The target is a YdhG-like domain-containing protein: MNKKVLEYINKQKPSQKEIIERLRDIILRTYPDIEEELKMGVPWYEGKYYIVGLKDHVNLGFSIEGLSEEEKKLFEGTGKTMKHIKIFSPEEINEEKIVKLLKVVRKV

The starting nanobody, numbered sequentially along its chain: EVQLVESGGGLVQPGRSLTLSCAASGFAVGDATVGWYRQAPGKQRELVAAIFDEDTAYADSVKGRFTISRDNAKNSIYLQMNSLRPEDTALYYCAALRFGRTSLYWGQGTQVTVSS

A model of the two together, with the target as the first chain:
């Protein structure tokens, strides 16, 4: 249980809070031993993932270091070391897709 | 060697503006999550603003008044602070989280004092 992460989540607008809670739950269920901390003002997971609530969406961020060019196409954004997917509502969350993306980055 | 060097702090009157700069070396600012933190006397260090890939986030207390930006060509990060208030008085730190790292890199801090 990470109190700073929970405080971050509780400050979010209701719809974004629900999205962030579900994404966090997916990450923790996929990797029960993953380290979670509040860093740069948002939840981070071993330097590989982050979750950030924005004005009208939530970004789930991913480290793309070491991925092939084809693997990088699974993600959005112009970052060279981090990319993301945008989630605008709880209904857009596809757990199977999220787990696939988590595993591509972890390569476990 | 990674270094972050802040500048631009000083004493300003309430309602005025100040621009902080952070020169980075040893890594490209475009390849990291970067931000500004501040620590007022007797308080915990808090995030002020951060850049995440293409997006930015701000602490509630500074939204609408502060703007973070970065300039990849100059390898620098900026904080434009408008409508300054006495409660913005703090030591301001540039911070970076590089790919694959779990610890933040910090600058030395630059003092901003907002007072009559």

All structures and binding effects described here come from computation, not measurement.

## Variant 1: two CDR2 aspartates

Q: What does D53K+D55N do to the binder?

A: It is predicted to impair binding severely, so the starting design remains the reference. There, Asp53 hydrogen-bonds to the target's Gly79 backbone and His84, while Asp55 meets target Leu54, hydrogen-bonds to Asn59 and forms a salt bridge with Lys86. The variant cannot be placed reliably on the target. Losing negative charge may be the cause, but neither substitution can be blamed alone.

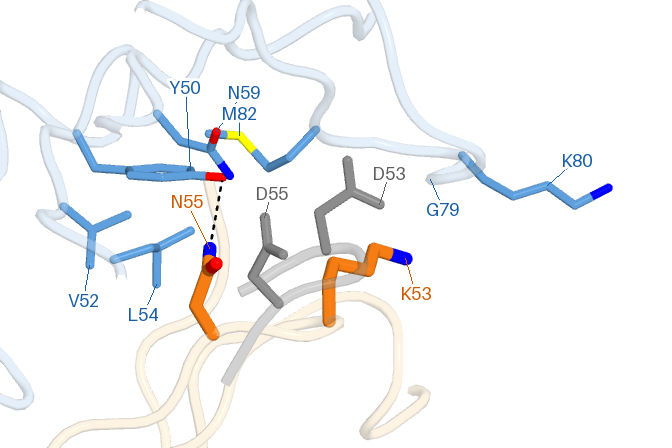
D53K+D55N, with old side chains in gray, new ones in orange and target residues, including Leu54, Asn59 and Gly79, in blue. Throughout, dashed lines are the polar contacts of just the one model drawn; a bond that most other predictions lack is treated as absent in the text.

## Variant 2: isoleucine at 57

Q: How does A57I, also in CDR2, fare?

A: The modelled interface improves, making this the new reference. Ala57 has no consistent partner, whereas Ile57 brushes the target's Met40, Val42, Val52 and Leu54. A larger nonpolar side chain probably suits this greasy patch, even though binder Glu54 loses a hydrogen bond to target Thr78.

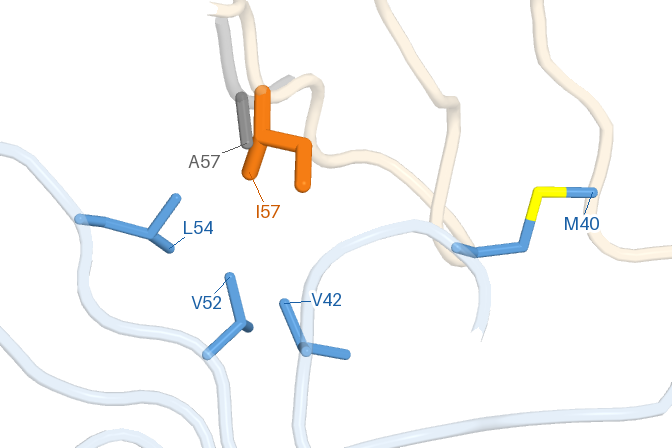
A57I beside target Met40, Val42, Val52 and Leu54.

## Variant 3: positions 34 and 54

Q: What about V34I+E54Y, spanning CDR1 and CDR2?

A: The pair is predicted to impair binding and is dropped. Residue 34 only grazes target Met40 in either form. Glu54 rests against target His84, but Tyr54 merely skims Thr78, and binder Asp53 loses its hydrogen bond to His84. That suggests a disturbed CDR2, although the substitutions are not tested separately.

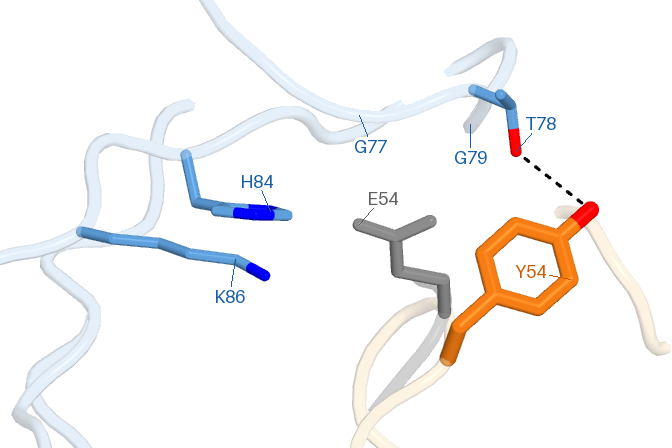
E54Y near target Thr78, His84 and Lys86.

## Variant 4: tryptophan at 97

Q: What happens with L97W in CDR3?

A: The modelled interface deteriorates, so Leu97 stays. Leucine lies against target Trp44, and tryptophan also reaches Lys39 and Gly47. However, binder Phe99 loses contact with target Thr81, so the bulky ring may gain its contacts at a neighbour's expense.

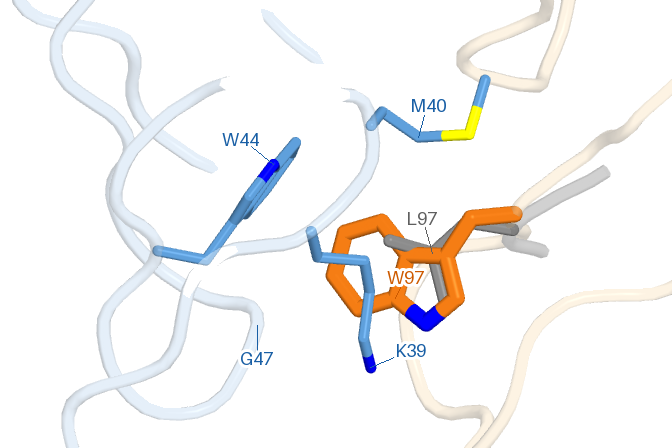
L97W among target Lys39, Met40, Trp44 and Gly47.

## Variant 5: glutamate at 57

Q: How does the charged substitution I57E compare?

A: The modelled interface deteriorates sharply, and Ile57 is kept. Its light contacts with target Met40, Val42, Val52 and Leu54 give way to a glancing one with Gly53. A carboxylate is costly to remove from water, and this nonpolar patch probably offers little in return.

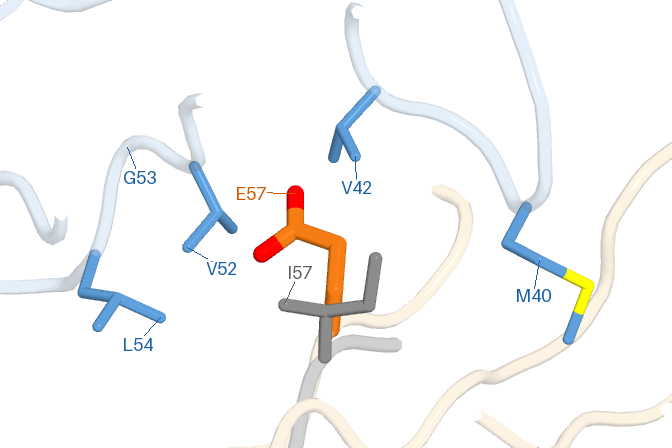
I57E near target Val42, Val52, Gly53 and Leu54.

## Variant 6: tryptophan at 57

Q: And a large aromatic ring, with I57W?

A: This is predicted to impair binding greatly and is discarded. Trp57 skims target Val52 and Gly53, missing isoleucine's other partners, and binder Phe52 loses contact with target Trp44. Shape appears to matter here as well as hydrophobicity.

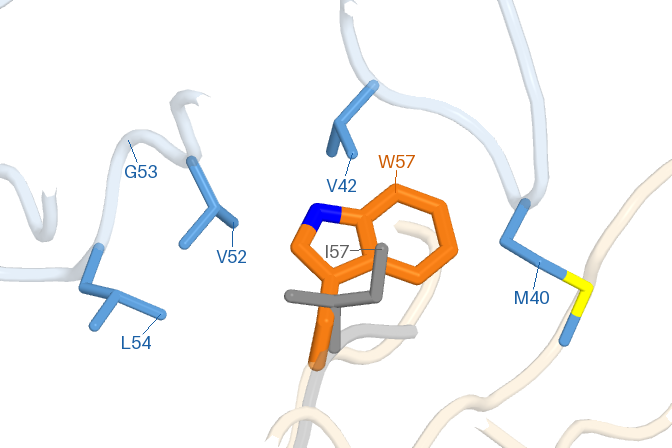
I57W beside target Met40, Val52 and Gly53.

## Variant 7: glutamate at 53

Q: What comes of lengthening a CDR2 acid with D53E?

A: It is predicted to improve binding and joins Ile57 in the reference. Glu53 keeps aspartate's hydrogen bonds to the target's His84 and the backbone of Thr78 and Gly79, and also settles against Gly79. Several CDR3 contacts shift too. The extra methylene may let the same charge reach its partners more comfortably.

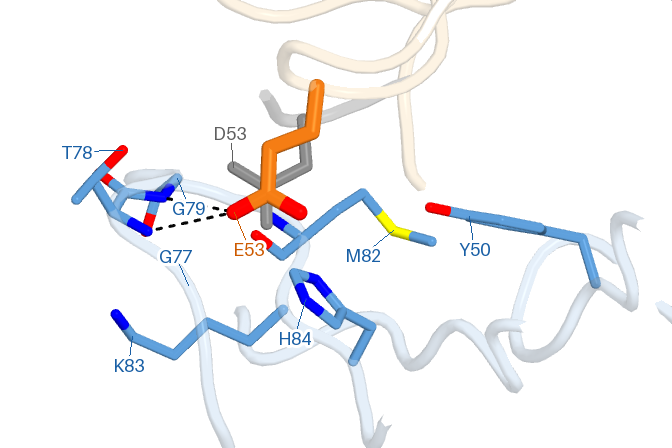
D53E with target Thr78, Gly79, Met82 and His84.

## Variant 8: serine at 102

Q: What is the effect of T102S in CDR3?

A: Predicted binding is about the same, and Thr102 remains. Serine gives up threonine's contact with target Glu46 but keeps the hydrogen bond to Lys39. That bond uses the binder's backbone, which may explain the tolerance.

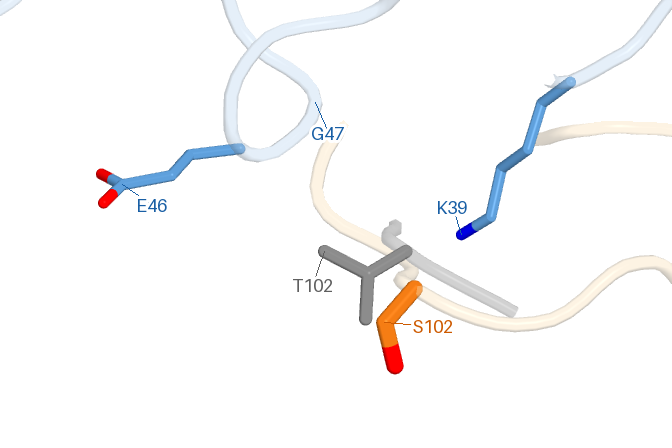
T102S near target Lys39, Glu46 and Gly47.

## Variant 9: methionine at 99

Q: How does F99M, trading a CDR3 ring for a flexible chain, turn out?

A: The modelled interface improves, and Met99 is carried forward. It retains phenylalanine's contacts with target Trp44, Thr81 and Met82 and adds Ser63, while the backbone of binder Asp31 gains a hydrogen bond to Thr81. A slimmer side chain may fit this surface more easily.

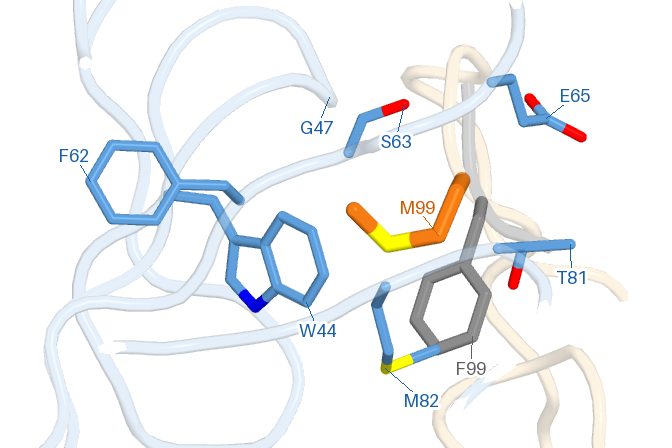
F99M among target Trp44, Ser63, Thr81 and Met82.

## Variant 10: positions 52 and 103

Q: What follows when F52E+S103E adds acids to CDR2 and CDR3?

A: The pair is predicted to impair binding severely and is rejected. No trustworthy bound arrangement emerges. In the reference, Phe52 nestles among target Met40, Val42, Trp44, Tyr50 and Val52, while Ser103 hardly reaches Lys39. Putting a charge in that hydrophobic cluster is the likelier problem, though F52E is never tested alone.

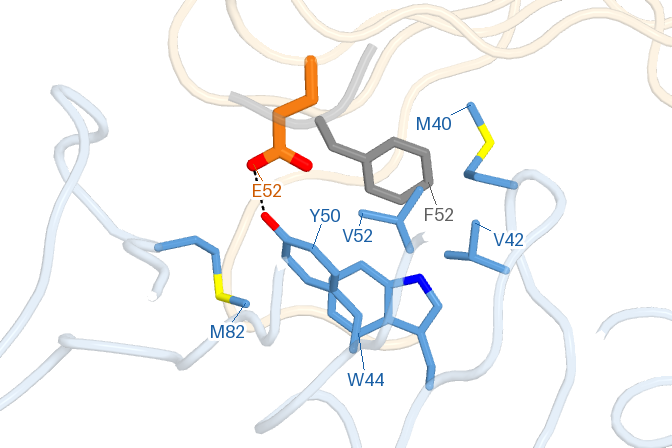
F52E with target Met40, Val42, Trp44, Tyr50 and Val52.

## Variant 11: glutamine at 53

Q: What does the neutral amide of E53Q do?

A: The modelled interface deteriorates, so Glu53 stays. In the current reference it lies against target Met82 and Lys83 and hydrogen-bonds to His84. Gln53 instead touches Gly79 and Met82 and bonds to the Lys80 backbone. Since the two side chains are similar in size, the charge and the His84 bond probably matter.

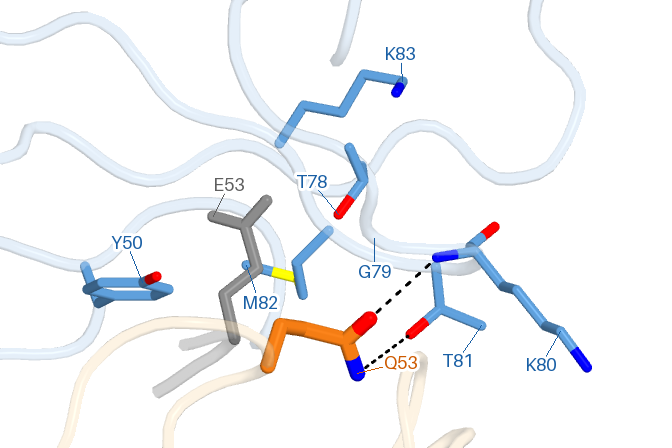
E53Q near target Gly79, Lys80, Met82 and Lys83.

## Variant 12: positions 102 and 104

Q: How does CDR3 take T102I+L104M?

A: The modelled interface is essentially as good as before, and neither substitution is adopted. Ile102 loses target Glu46 but keeps its backbone hydrogen bond to Lys39. Met104 covers target Lys39 and Met40 as leucine does, consistent with their similar size and nonpolar character.

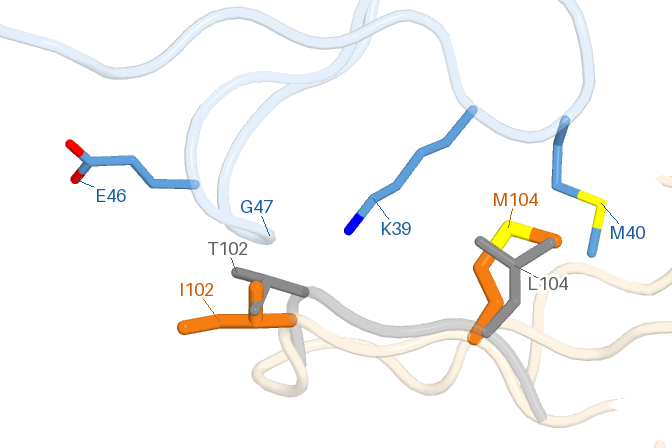
T102I+L104M beside target Lys39, Met40 and Glu46.

## Variant 13: positions 31 and 99

Q: What results from D31K+M99T, in CDR1 and CDR3?

A: Together they are predicted to improve binding, and both enter the reference. Lys31 still touches target Thr81, though without Asp31's backbone hydrogen bond. Thr99 gives up target Trp44 and Ser63, keeps Thr81 and Met82, picks up Glu65 and hydrogen-bonds to Thr81. A hydroxyl plausibly suits this partly polar spot, but this variant alone cannot divide the credit.

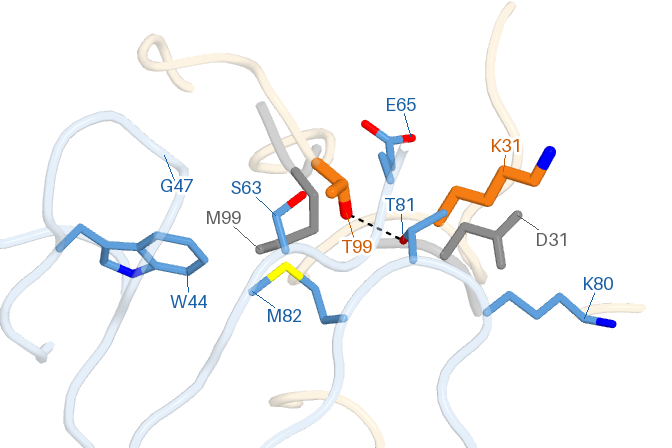
D31K+M99T with target Trp44, Glu65, Thr81 and Met82.

## Variant 14: position 99 alone

Q: What does T99M do with Lys31 in place?

A: The modelled interface deteriorates, and Thr99 is retained. Methionine touches target Glu65 and Thr81 but loses threonine's Met82 contact and Thr81 hydrogen bond, although binder Lys31 gains a backbone bond to Thr81. This isolates a benefit from Thr99, while the contribution of Lys31 stays uncertain.

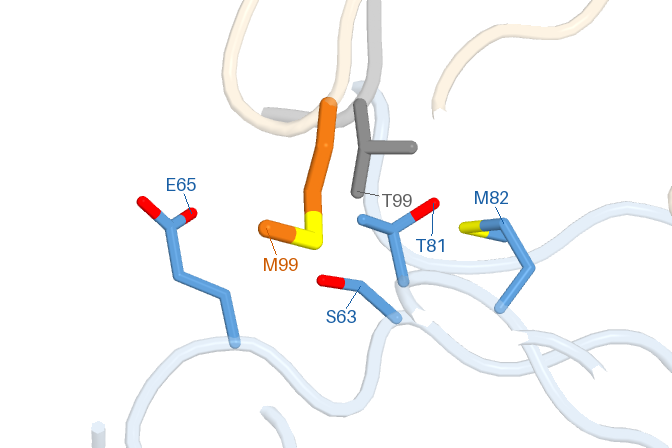
T99M near target Ser63, Glu65, Thr81 and Met82.

## Variant 15: valine at 56

Q: What if T56V swaps a CDR2 hydroxyl for a methyl?

A: Predicted binding holds roughly steady, and Thr56 stays. Both residues only brush target Leu54, so the hydroxyl seems to contribute little to the interface.

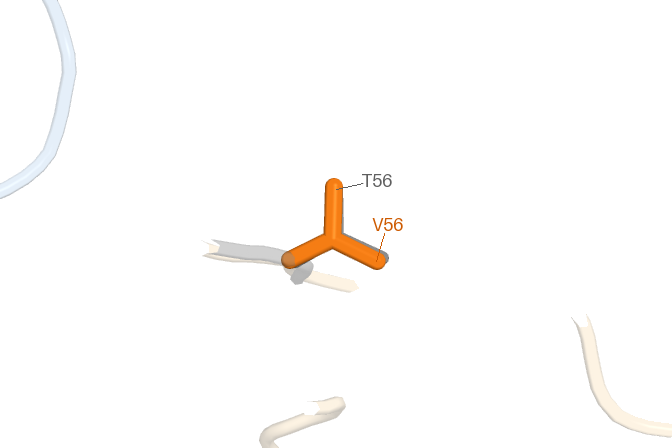
T56V, with no target residue close enough to be drawn.

## Variant 16: tryptophan at 103

Q: How does S103W in CDR3 compare?

A: It makes little difference to predicted binding, so the reference stands. Tryptophan, like serine, has only marginal contact with target Lys39, suggesting that the added bulk lies outside the interface.

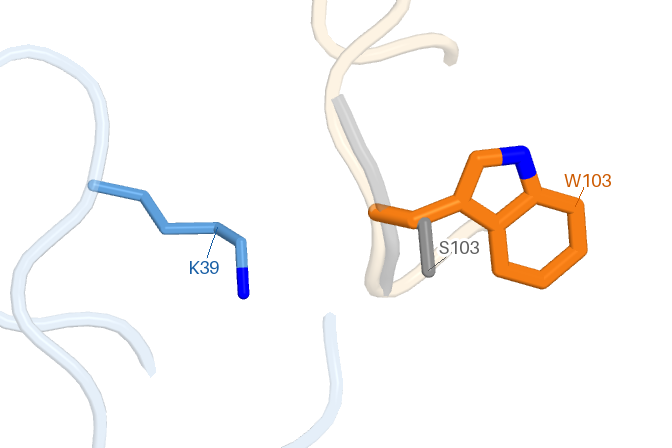
S103W beside target Lys39.

## Variant 17: glutamine at 35

Q: What happens when G35Q adds a side chain in CDR1?

A: It is predicted to impair binding drastically, and Gly35 is kept. Glycine sits just within reach of target Met40, and with glutamine no dependable complex is predicted. The side chain may crowd Met40 or disturb the nanobody's own packing, but there are no contacts to settle which.

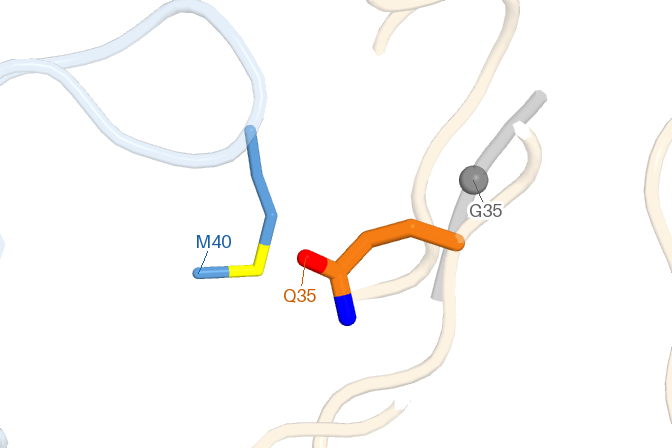
G35Q next to target Met40.

## What this target wants from a binder

The best design is variant 13, which differs from the start by D31K+D53E+A57I+F99T. It is predicted to bind far better than the start, and its interface is modelled with confidence.

Its sequence is: EVQLVESGGGLVQPGRSLTLSCAASGFAVGKATVGWYRQAPGKQRELVAAIFEEDTIYADSVKGRFTISRDNAKNSIYLQMNSLRPEDTALYYCAALRTGRTSLYWGQGTQVTVSS

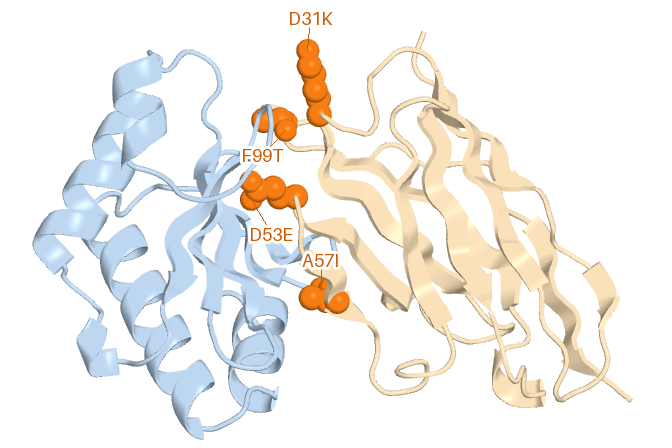
The final complex, with the target in pale blue, the binder in pale orange and side chains that differ from the start as orange spheres.

The predictions favor a nonpolar cradle around the target's Met40, Val42 and Trp44. Binder Phe52 touches all three, Thr33, Tyr37, Leu47, Ala50 and Leu104 gather around Met40, and Leu97 covers Trp44. Among the residues tried, the preference is for a medium-sized aliphatic side chain at 57 and 97, glycine at 35 and probably the aromatic ring at 52.

Beside this core, they favor specific polar partners: glutamate at 53 for target His84, and threonine at 99 for target Thr81. Binder Glu54 and Asp55 add hydrogen bonds to target Thr78 and Asn59, respectively, though neither is varied alone. Binder positions 56, 102, 103 and 104 accept some substitutions with little predicted effect.

The models argue against a negative charge at 57, tryptophan at 57 or 97, glutamine at 35 and removing the acid at 53. Extra contacts alone are a poor guide, since a smaller side chain with suitable chemistry can give the better modelled interface.